# Swapping side chains on a minibinder for FtsQ/DivIB

The target is a cell division protein containing an FtsQ/DivIB C-terminal domain, from unclassified Gammaproteobacteria.

Target sequence: MLHKNLLLISLLFFTSLSLGKSYEININFESGFEYKSQKEFVDNIHLSKSKKEMEYLINDQDWIKKYSIRYKPFSKKVFINIANREPIFIFNETYFYDRDLNKFNFDQSKKNLIMVKGPIDDLRQVIKLINIIESTAPIQFKINSINYSYVNGWDIKSKNTLIRFGNELTKKRFNNYQKTVNYLLEISKIPSIIDVRYKDGVALNYGKQ

Starting binder: MLDDEDSPYALLLFVKVNGKEKLLIVRPDVYVEPDKVMELLDPDVIYVNTEGDETIKVRYNPDAPGGFEEVKD

Structure prediction before any mutation:
């Protein structure tokens, strides 16, 4: 009696170890931006057992914009296409924002994103600043951060230059910035400060910051 | 002094000379706010402006259209 029960337990254990054909799961990401949470997501997808479970995992990710799942039962393959959301900045270390100002949860992925900080009520002003700088000289003045304060107004930092726009983002200040950058590119001499806060001119500082 | 080439400061003024916008570059030895530099301009001083490969000389003249006139020599 006992030996039959031990044999049955051994057989069940052996059969559970030999169970399972699985589908080969292939995941393709259409976006260039790589989220830190992607690796764990990929690992979890490979452990899923159904389309419904895969859809649950996908829908749990704030950074996924669109997806499709295709079964090929004859070859026992699953193909998952994922389109990632494309962030451009992180606001107060709380949310990602894309260029249309759609927000989604920040997962600590900071690589090549603009850091935006301050008491900002209208994020459309951030987009205006990004557009002006990127349309003028995006390589020489690649934006690292944008800071707003009630005292200083808008300050933009690139690698080597602080750009000061002040409290009001006027067309004249944007025009003065663009004229100044055109001059700076011609002479190939990049200052440490570009200060466009003034009506009749632009102040430059070539000193070490 | 408004033309100190060793200074870390530069002021860019967008002025009109003969109805055309020109860039005037001033290199003070101390910081001067751009909005206040017009109060420091001296009609007896010749200012040098560079536009691309061309250098022009201008004089402050409050009676000229745009406040500046070209000096030819």
């Amino acid at each position: 009696m006992l030996h039959k029960n031990l044999l049955l337990i051994s057989l069940l254990f052996f059969t559970s170890l030999s169970l399972g054909k699985s589908y080969e799961i292939n995941i393709n990401f259409e976006s260039g931006f790589e989220y830190k949470s992607q690796k764990e997501f990929v690992d979890n997808i490979h452990l899923s057992k159904s389309k419904k479970e895969m859809e649950y995992l996908i829908n749990d990710q704030d950074w996924i914009k669109k997806y499709s799942i295709r079964y090929k039962p004859f070859s026992k393959k699953v193909f998952i296409n994922i389109a990632n959301r494309e962030p451009i900045f992180i606001f107060n270390e709380t949310y990602f924002y894309d260029r249309d100002l759609n927000k989604f949860n920040f997962d600590q992925s900071k690589k090549n994103l603009i850091m935006v900080k301050g008491p900002i009520d209208d994020l459309r002003q951030v987009i205006k600043l990004i557009n002006i700088i990127e349309s003028t000289a995006p390589i020489q003045f690649k934006i690292n951060s944008i800071n707003y304060s009630y005292v200083n107004g808008w300050d933009i930092k690139s690698k080597n230059t602080l750009i000061r726009f002040g409290n009001e983002l006027t067309k004249k200040r944007f025009n003065n910035y663009q004229k100044t950058v055109n001059y700076l590119l011609e002479i190939s001499k990049i200052p440490s400060i570009i200060d466009v806060r003034y009506k009749d001119g632009v102040a430059l500082n070539y000193g070490k910051q | 002094m408004l033309d100190d080439e060793d200074s870390p400061y530069a002021l860019l003024l967008f002025v009109k000379v003969n109805g055309k916008e020109k860039l005037l570059i001033v290199r003070p030895d101390v910081y001067v706010e751009p909005d206040k530099v017009m109060e420091l301009l001296d009609p007896d001083v010749i200012y040098v402006n560079t536009e691309g490969d061309e250098t022009i000389k201008v004089r402050y003249n409050p009676d000229a259209p745009g406040g500046f006139e070209e000096v030819k020599d």

Every structure and outcome here is a computer's prediction, and none comes from the bench.

## 1. Tyr9→Asn/Leu23→Ala

We begin on the binder's first two strands, where Tyr9 rests against the target's Asn205 and Leu23 against its Tyr183. The mutant is expected to be a much weaker binder than its parent, the best design so far. No reliable pose emerges. Both swaps remove packing surface, so either could be responsible.

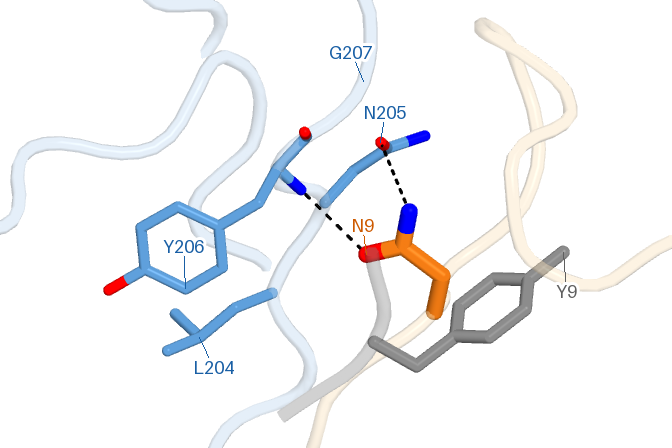
Tyr9→Asn near target residues Leu204 to Gly207, with the old side chain gray, the new one orange and the target blue. In every panel, a dashed line is a polar contact in that particular model; the text follows the consensus of the predictions, so the two can differ.

## 2. Ala10→Phe

The binder's Ala10 touches target Leu204, and their backbones hydrogen-bond. With phenylalanine here, we expect a far weaker binder. The model cannot place it with confidence, leaving no contacts to explain why.

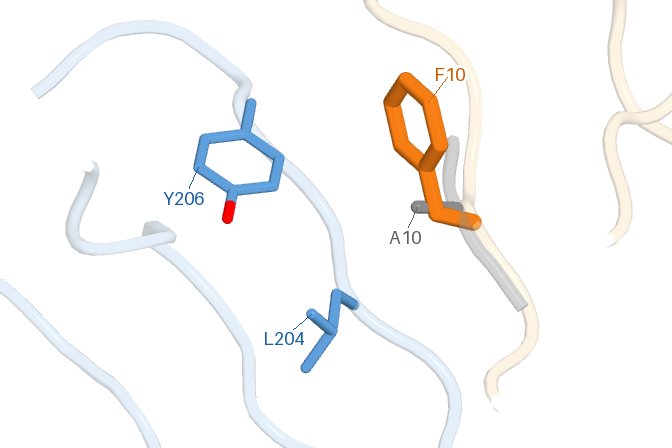
Ala10→Phe beside the target's Leu204 and Tyr206.

## 3. Pro8→Lys/Tyr31→Gly

Both swaps fall in binder loops: Pro8 shares a backbone hydrogen bond with target Tyr206, and Tyr31 hydrogen-bonds to target Tyr198. The prediction is a weaker binder. Lys8 keeps its bond and reaches the target's Gly207, but Gly31 holds nothing, and binder Pro34 slips off Tyr198. Trading a ring for flexible glycine may loosen that loop, though the lysine could also contribute.

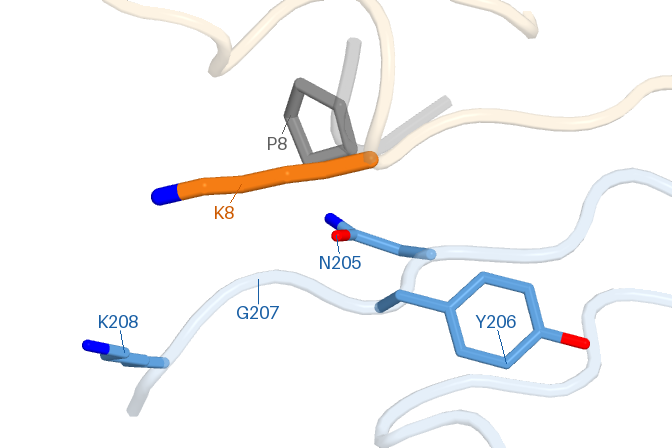
Pro8→Lys near target residues Asn205 to Lys208.

## 4. Pro43→Ser

Pro43 sits in a binder loop, with no lasting hold on the target. Serine there is expected to make a much weaker binder, and no dependable pose is found. Proline restricts the backbone, so perhaps it helps the binder keep its shape.

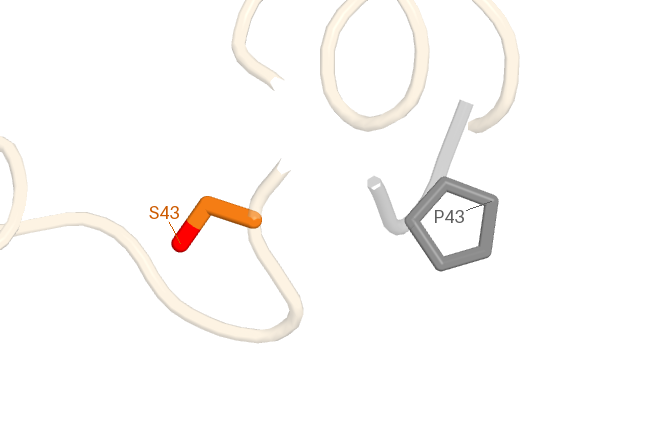
Pro43→Ser laid onto the parent's pose, with no target residue near enough to draw.

## 5. Ile25→Arg

On the binder's second strand, Ile25 lies against Tyr183 of the target helix. This mutant is expected to be a stronger binder, and it becomes the parent. Arg25 hydrogen-bonds to that tyrosine. Elsewhere, binder Phe14 gains a backbone bond to target Asp200, while binder Leu11 and Val32 engage target Tyr198 as Tyr31 lets go. The benefit may come from this wider resettling as much as from arginine's own bond.

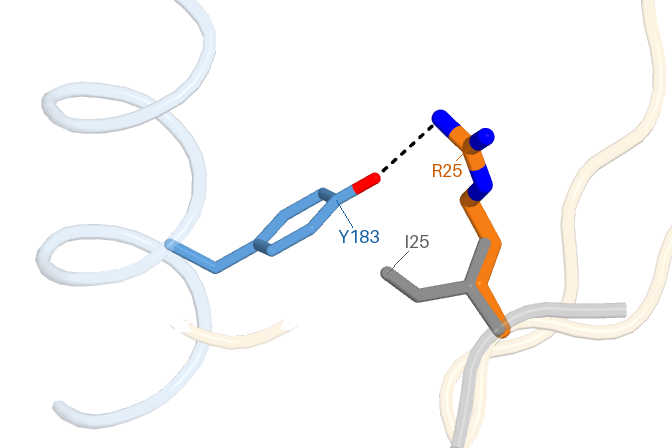
Ile25→Arg beside the target's Tyr183.

## 6. Pro8→Lys/Val71→Ile

Binder Pro8 has its backbone bond to target Tyr206, while Val71, near the binder's end, makes no steady contact. A much weaker binder is predicted. Yet Lys8 retains the bond and adds packing on target Asn205 and Gly207, and Ile71 stays clear. The contacts don't explain the drop, although both mutants with Lys8 fare poorly.

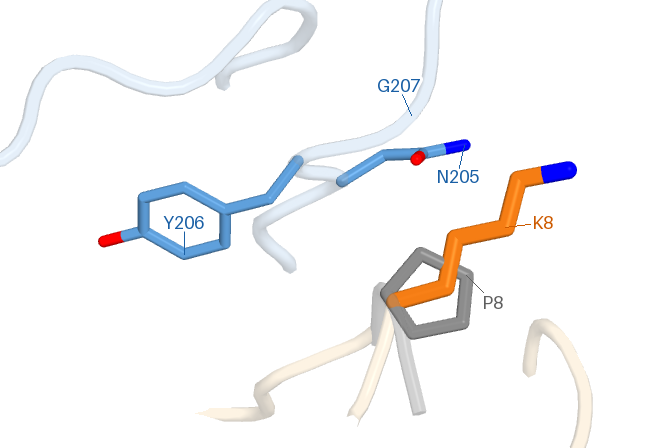
Pro8→Lys near the target's Asn205, Tyr206 and Gly207.

## 7. Pro34→Gln/Asp53→Asn

In the binder's loops, Pro34 leans on target Tyr198 and Asp53 has no regular partner. We expect this pair to give a far weaker binder. The pose shifts: Gln34 reaches target Ile193 and hydrogen-bonds to Tyr198 and Asn205, but the backbone bonds from binder Phe14 and Val32 disappear. The new polar contacts apparently fail to repay that disruption.

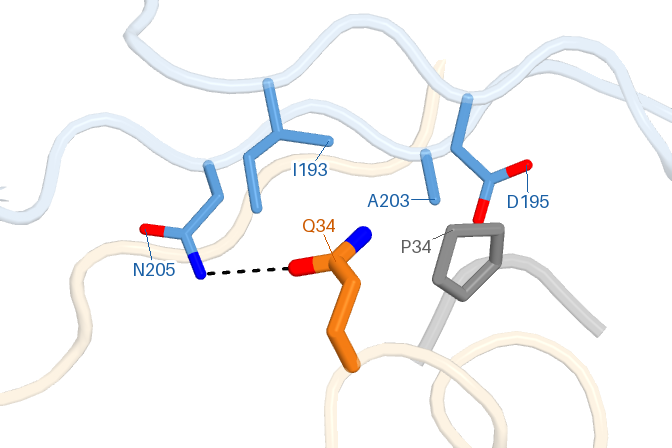
Pro34→Gln near target Ile193, Asp195, Ala203 and Asn205, with the old binder laid onto the new pose.

## 8. Val45→Pro

Val45 is another binder loop residue with no steady target contact. The mutant comes out as a weaker binder in the prediction. Pro45 finds no partner either, so the cost may be internal: proline removes a backbone hydrogen-bond donor and limits how the chain bends.

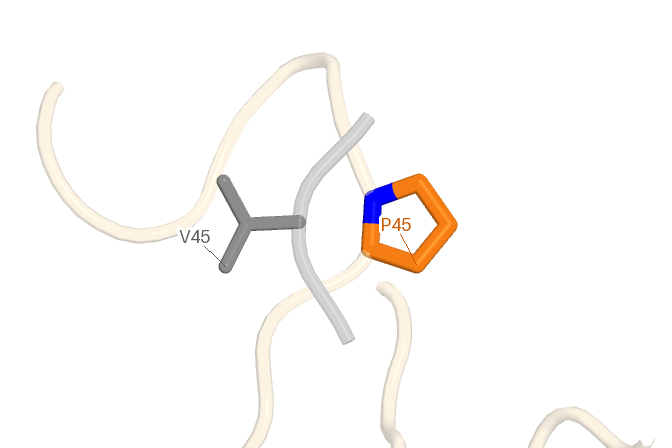
Val45→Pro, with the old binder laid onto the new pose and no target residue near enough to draw.

## 9. Ala10→Phe/Val30→Lys

In this parent, Ala10 offers only its backbone bond to target Leu204, and loop residue Val30 is off the interface. Predicted binding is essentially unchanged, so the parent stays. Phe10 keeps the bond and meets target Tyr206, while Lys30 adds no contact. The ring can evidently fit, so its effect seems to depend on the rest of the binder.

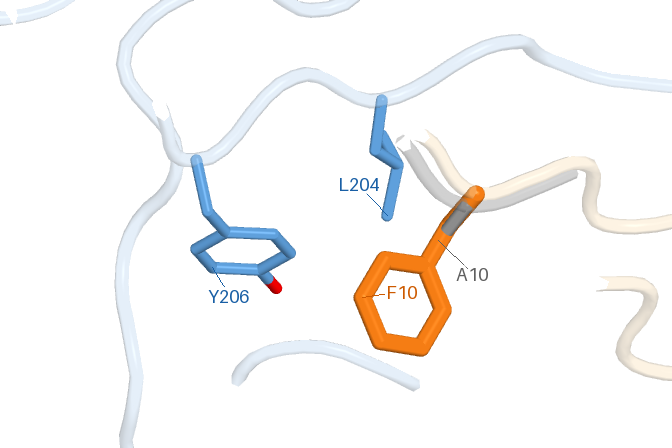
Ala10→Phe next to target Leu204 and Tyr206.

## 10. Phe14→Asn/Pro34→Trp

Binder Phe14 nestles among target Asn176, Lys179, Gly201 and Val202, with a backbone bond to Asp200. Pro34 rests on target Tyr198. The expectation is a much weaker binder, with no trustworthy pose. Small, polar asparagine may underfill the first site, or tryptophan may crowd the second.

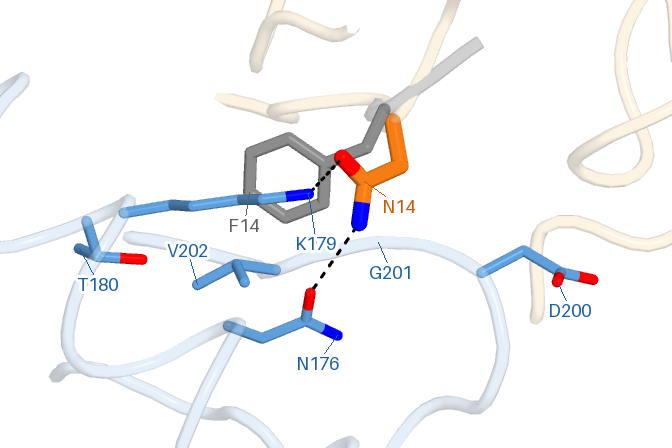
Phe14→Asn among target Asn176, Lys179, Thr180 and Asp200 to Val202.

## 11. Phe14→Trp/Pro34→Asp

We stay with binder Phe14, between the target's helix and strand, and Pro34, on target Tyr198. This mutant is expected to be a weaker binder. Trp14 contacts target Lys179, Thr180 and Val202 but loses Asn176, Gly201 and the bond to Asp200. Asp34 only grazes target Asp195, Arg197 and Tyr198. The larger ring may displace the backbone, and aspartate probably packs less well than proline.

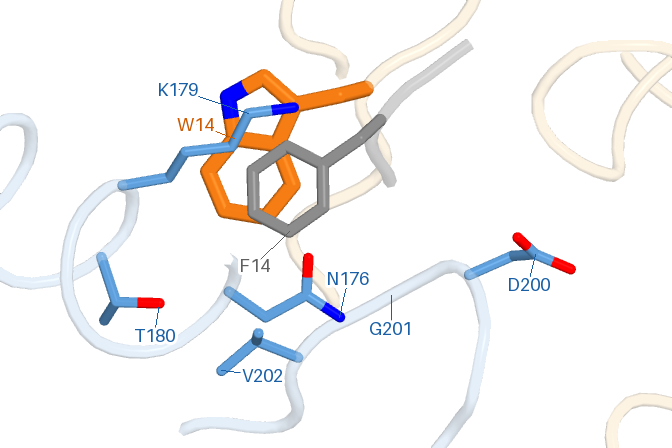
Phe14→Trp among target Asn176, Lys179, Thr180 and Asp200 to Val202.

## 12. Ala10→Phe/Met38→Ala

Again binder Ala10 has just its backbone bond to target Leu204, and loop residue Met38 has no steady contact. Together the swaps are expected to make a stronger binder, and we carry both forward. Phe10 now spans target Tyr183, Leu204 and Tyr206, a greasy surface well suited to a ring. Ala38 stays out of contact. Since Phe10 brought no gain in earlier mutants, we cannot credit it alone.

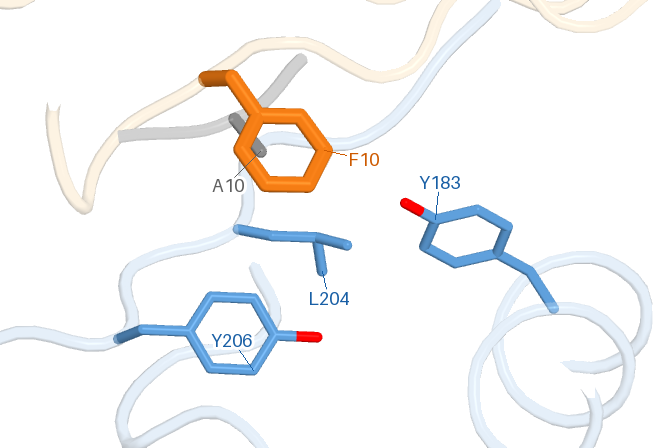
Ala10→Phe beside the target's Tyr183, Leu204 and Tyr206.

## 13. Phe10→Ile/Phe14→Thr

Now take both rings on the binder's first strand: Phe10 on that greasy surface, and Phe14 between target Lys179 and Val202. A far weaker binder is expected. Both backbone bonds survive, but Ile10 packs only against target Tyr206, and Thr14 against nothing. Backbone pairing seems insufficient without side chains to cover the neighboring surface.

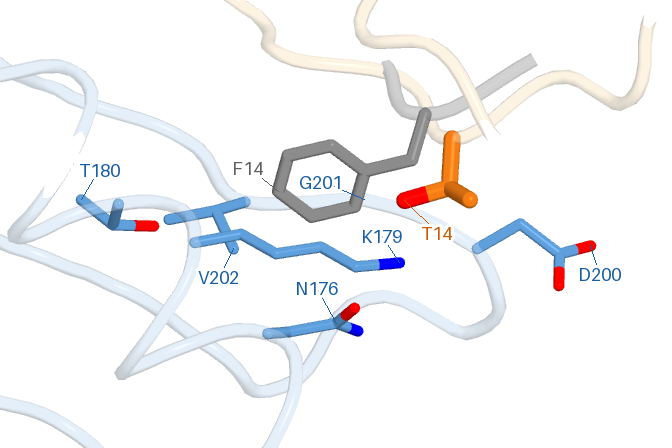
Phe14→Thr among target Asn176, Lys179, Thr180 and Asp200 to Val202.

## 14. Pro43→Ser

Binder Pro43 still has no steady target contact in the current parent. Once more, serine is predicted to give a much weaker binder, without a convincing pose. Seeing this in two backgrounds supports a structural role for the proline.

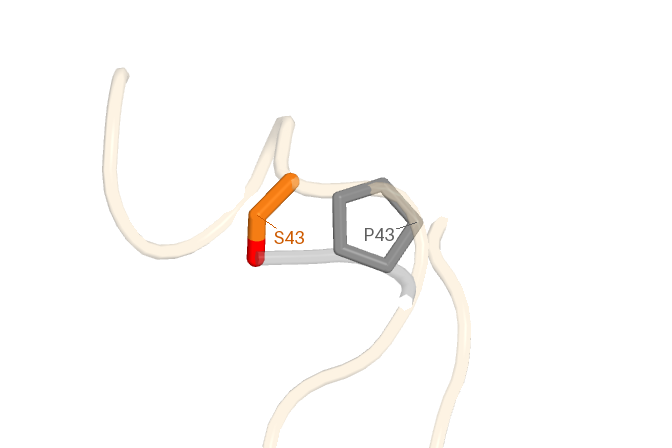
Pro43→Ser, with no target residue near enough to draw.

## 15. Phe10→Met/Val37→His

Binder Phe10 touches target Tyr183, Leu204 and Tyr206, while loop residue Val37 touches target Tyr198. Here we expect a weaker binder. Met10 keeps the first two partners but loses Tyr206, and His37 remains on Tyr198. A flexible chain may cover less than a flat ring, though the histidine could share the blame.

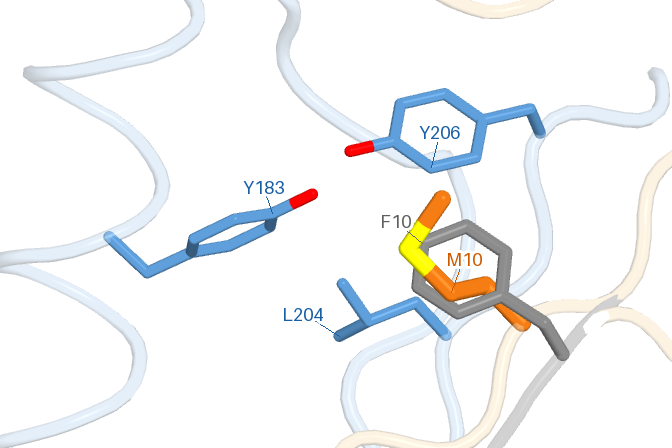
Phe10→Met beside the target's Tyr183, Leu204 and Tyr206.

## 16. Arg25→Ile/Asn49→Ile

By now binder Arg25 only brushes target Tyr183, and Asn49, on the binder's third strand, has no steady target contact. The mutant is expected to be a stronger binder and takes over as parent. Ile25 restores packing on Tyr183, although Phe10 leaves that ring. Ile49 stays off the interface, but isoleucine favors strands and may steady the fold. We cannot separate the two effects.

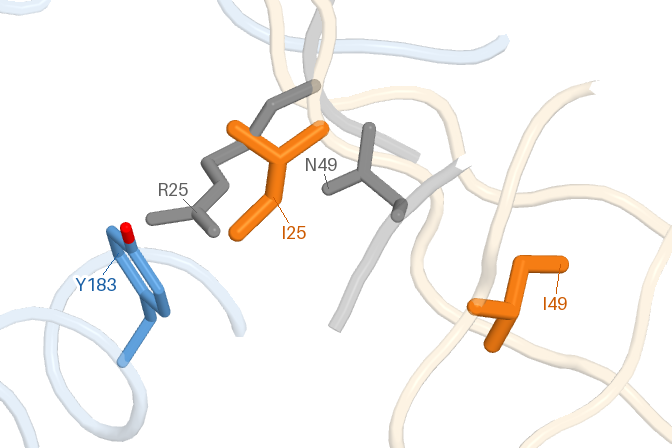
Arg25→Ile/Asn49→Ile, with the target's Tyr183.

## 17. Leu12→Ile/Pro34→Asn

Binder Leu12 fits against target Tyr183, Val202 and Leu204, and Pro34 against target Arg197 and Tyr198. The model points to a weaker binder. Ile12 keeps the backbone bond to Val202 but trades packing there for target Thr180. Asn34 leaves Arg197 and hydrogen-bonds to the backbone of target Lys199. Altered branching or a looser loop could each explain the decline.

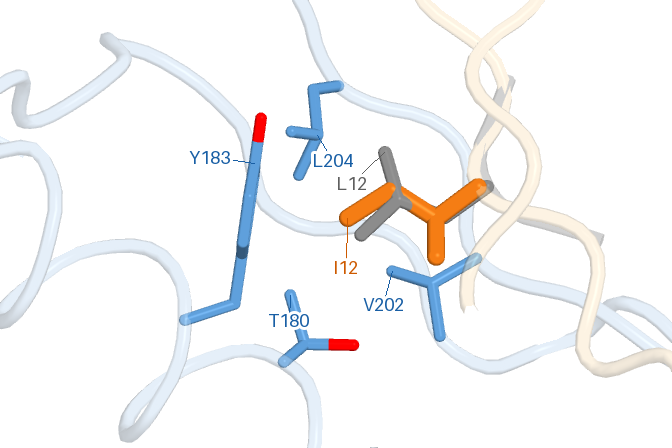
Leu12→Ile among target Thr180, Tyr183, Val202 and Leu204.

## 18. Pro8→Asn/Phe14→Met

Binder Pro8 both bonds to and touches target Tyr206, while Phe14 occupies its site beside target Val202. This mutant, too, is expected to be a weaker binder. Asn8 preserves proline's contacts, and Met14 keeps its backbone bond, but Met14 loses Val202 and binder Leu12 stops packing on target Leu204. Poorer hydrophobic packing is plausible, as is added flexibility at position 8.

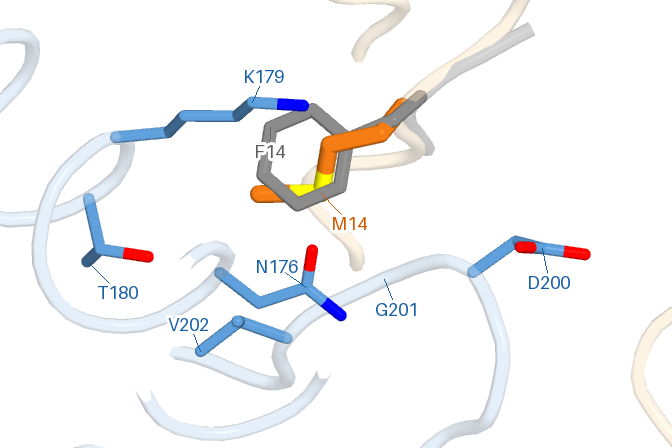
Phe14→Met among target Asn176, Lys179, Thr180 and Asp200 to Val202.

## What this target wants

The best design overall is mutant 16: MLDDEDSPYFLLLFVKVNGKEKLLIVRPDVYVEPDKVAELLDPDVIYVITEGDETIKVRYNPDAPGGFEEVKD

It differs from the start by Ala10→Phe/Met38→Ala/Asn49→Ile, and it is expected to be a much stronger binder, with a confidently modelled interface.

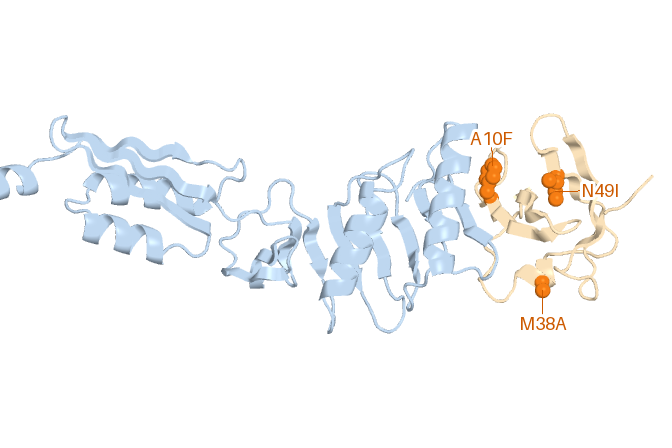
The final complex, with the target pale blue, the binder pale orange and side chains that differ from the start as orange spheres.

The predictions favor a binder strand paired along the target's own, with backbone bonds from positions 8, 10, 12 and 14 to target Tyr206, Leu204, Val202 and Asp200. They favor hydrophobic side chains along it: phenylalanine at 14, leucine at 12 and, in the right background, phenylalanine at 10. On the second strand, Leu23 and Ile25 cover target Tyr183, though arginine can also serve at 25, and Glu21 forms a salt bridge with target Lys179. The binder's loop from Tyr31 to Val37 holds target Arg197 and Tyr198.

The predictions argue against replacing Phe14 or the prolines at 8 and 34, although those swaps always came in pairs. Single swaps warn more directly against removing Pro43 or adding proline at 45, so even residues away from the target deserve care.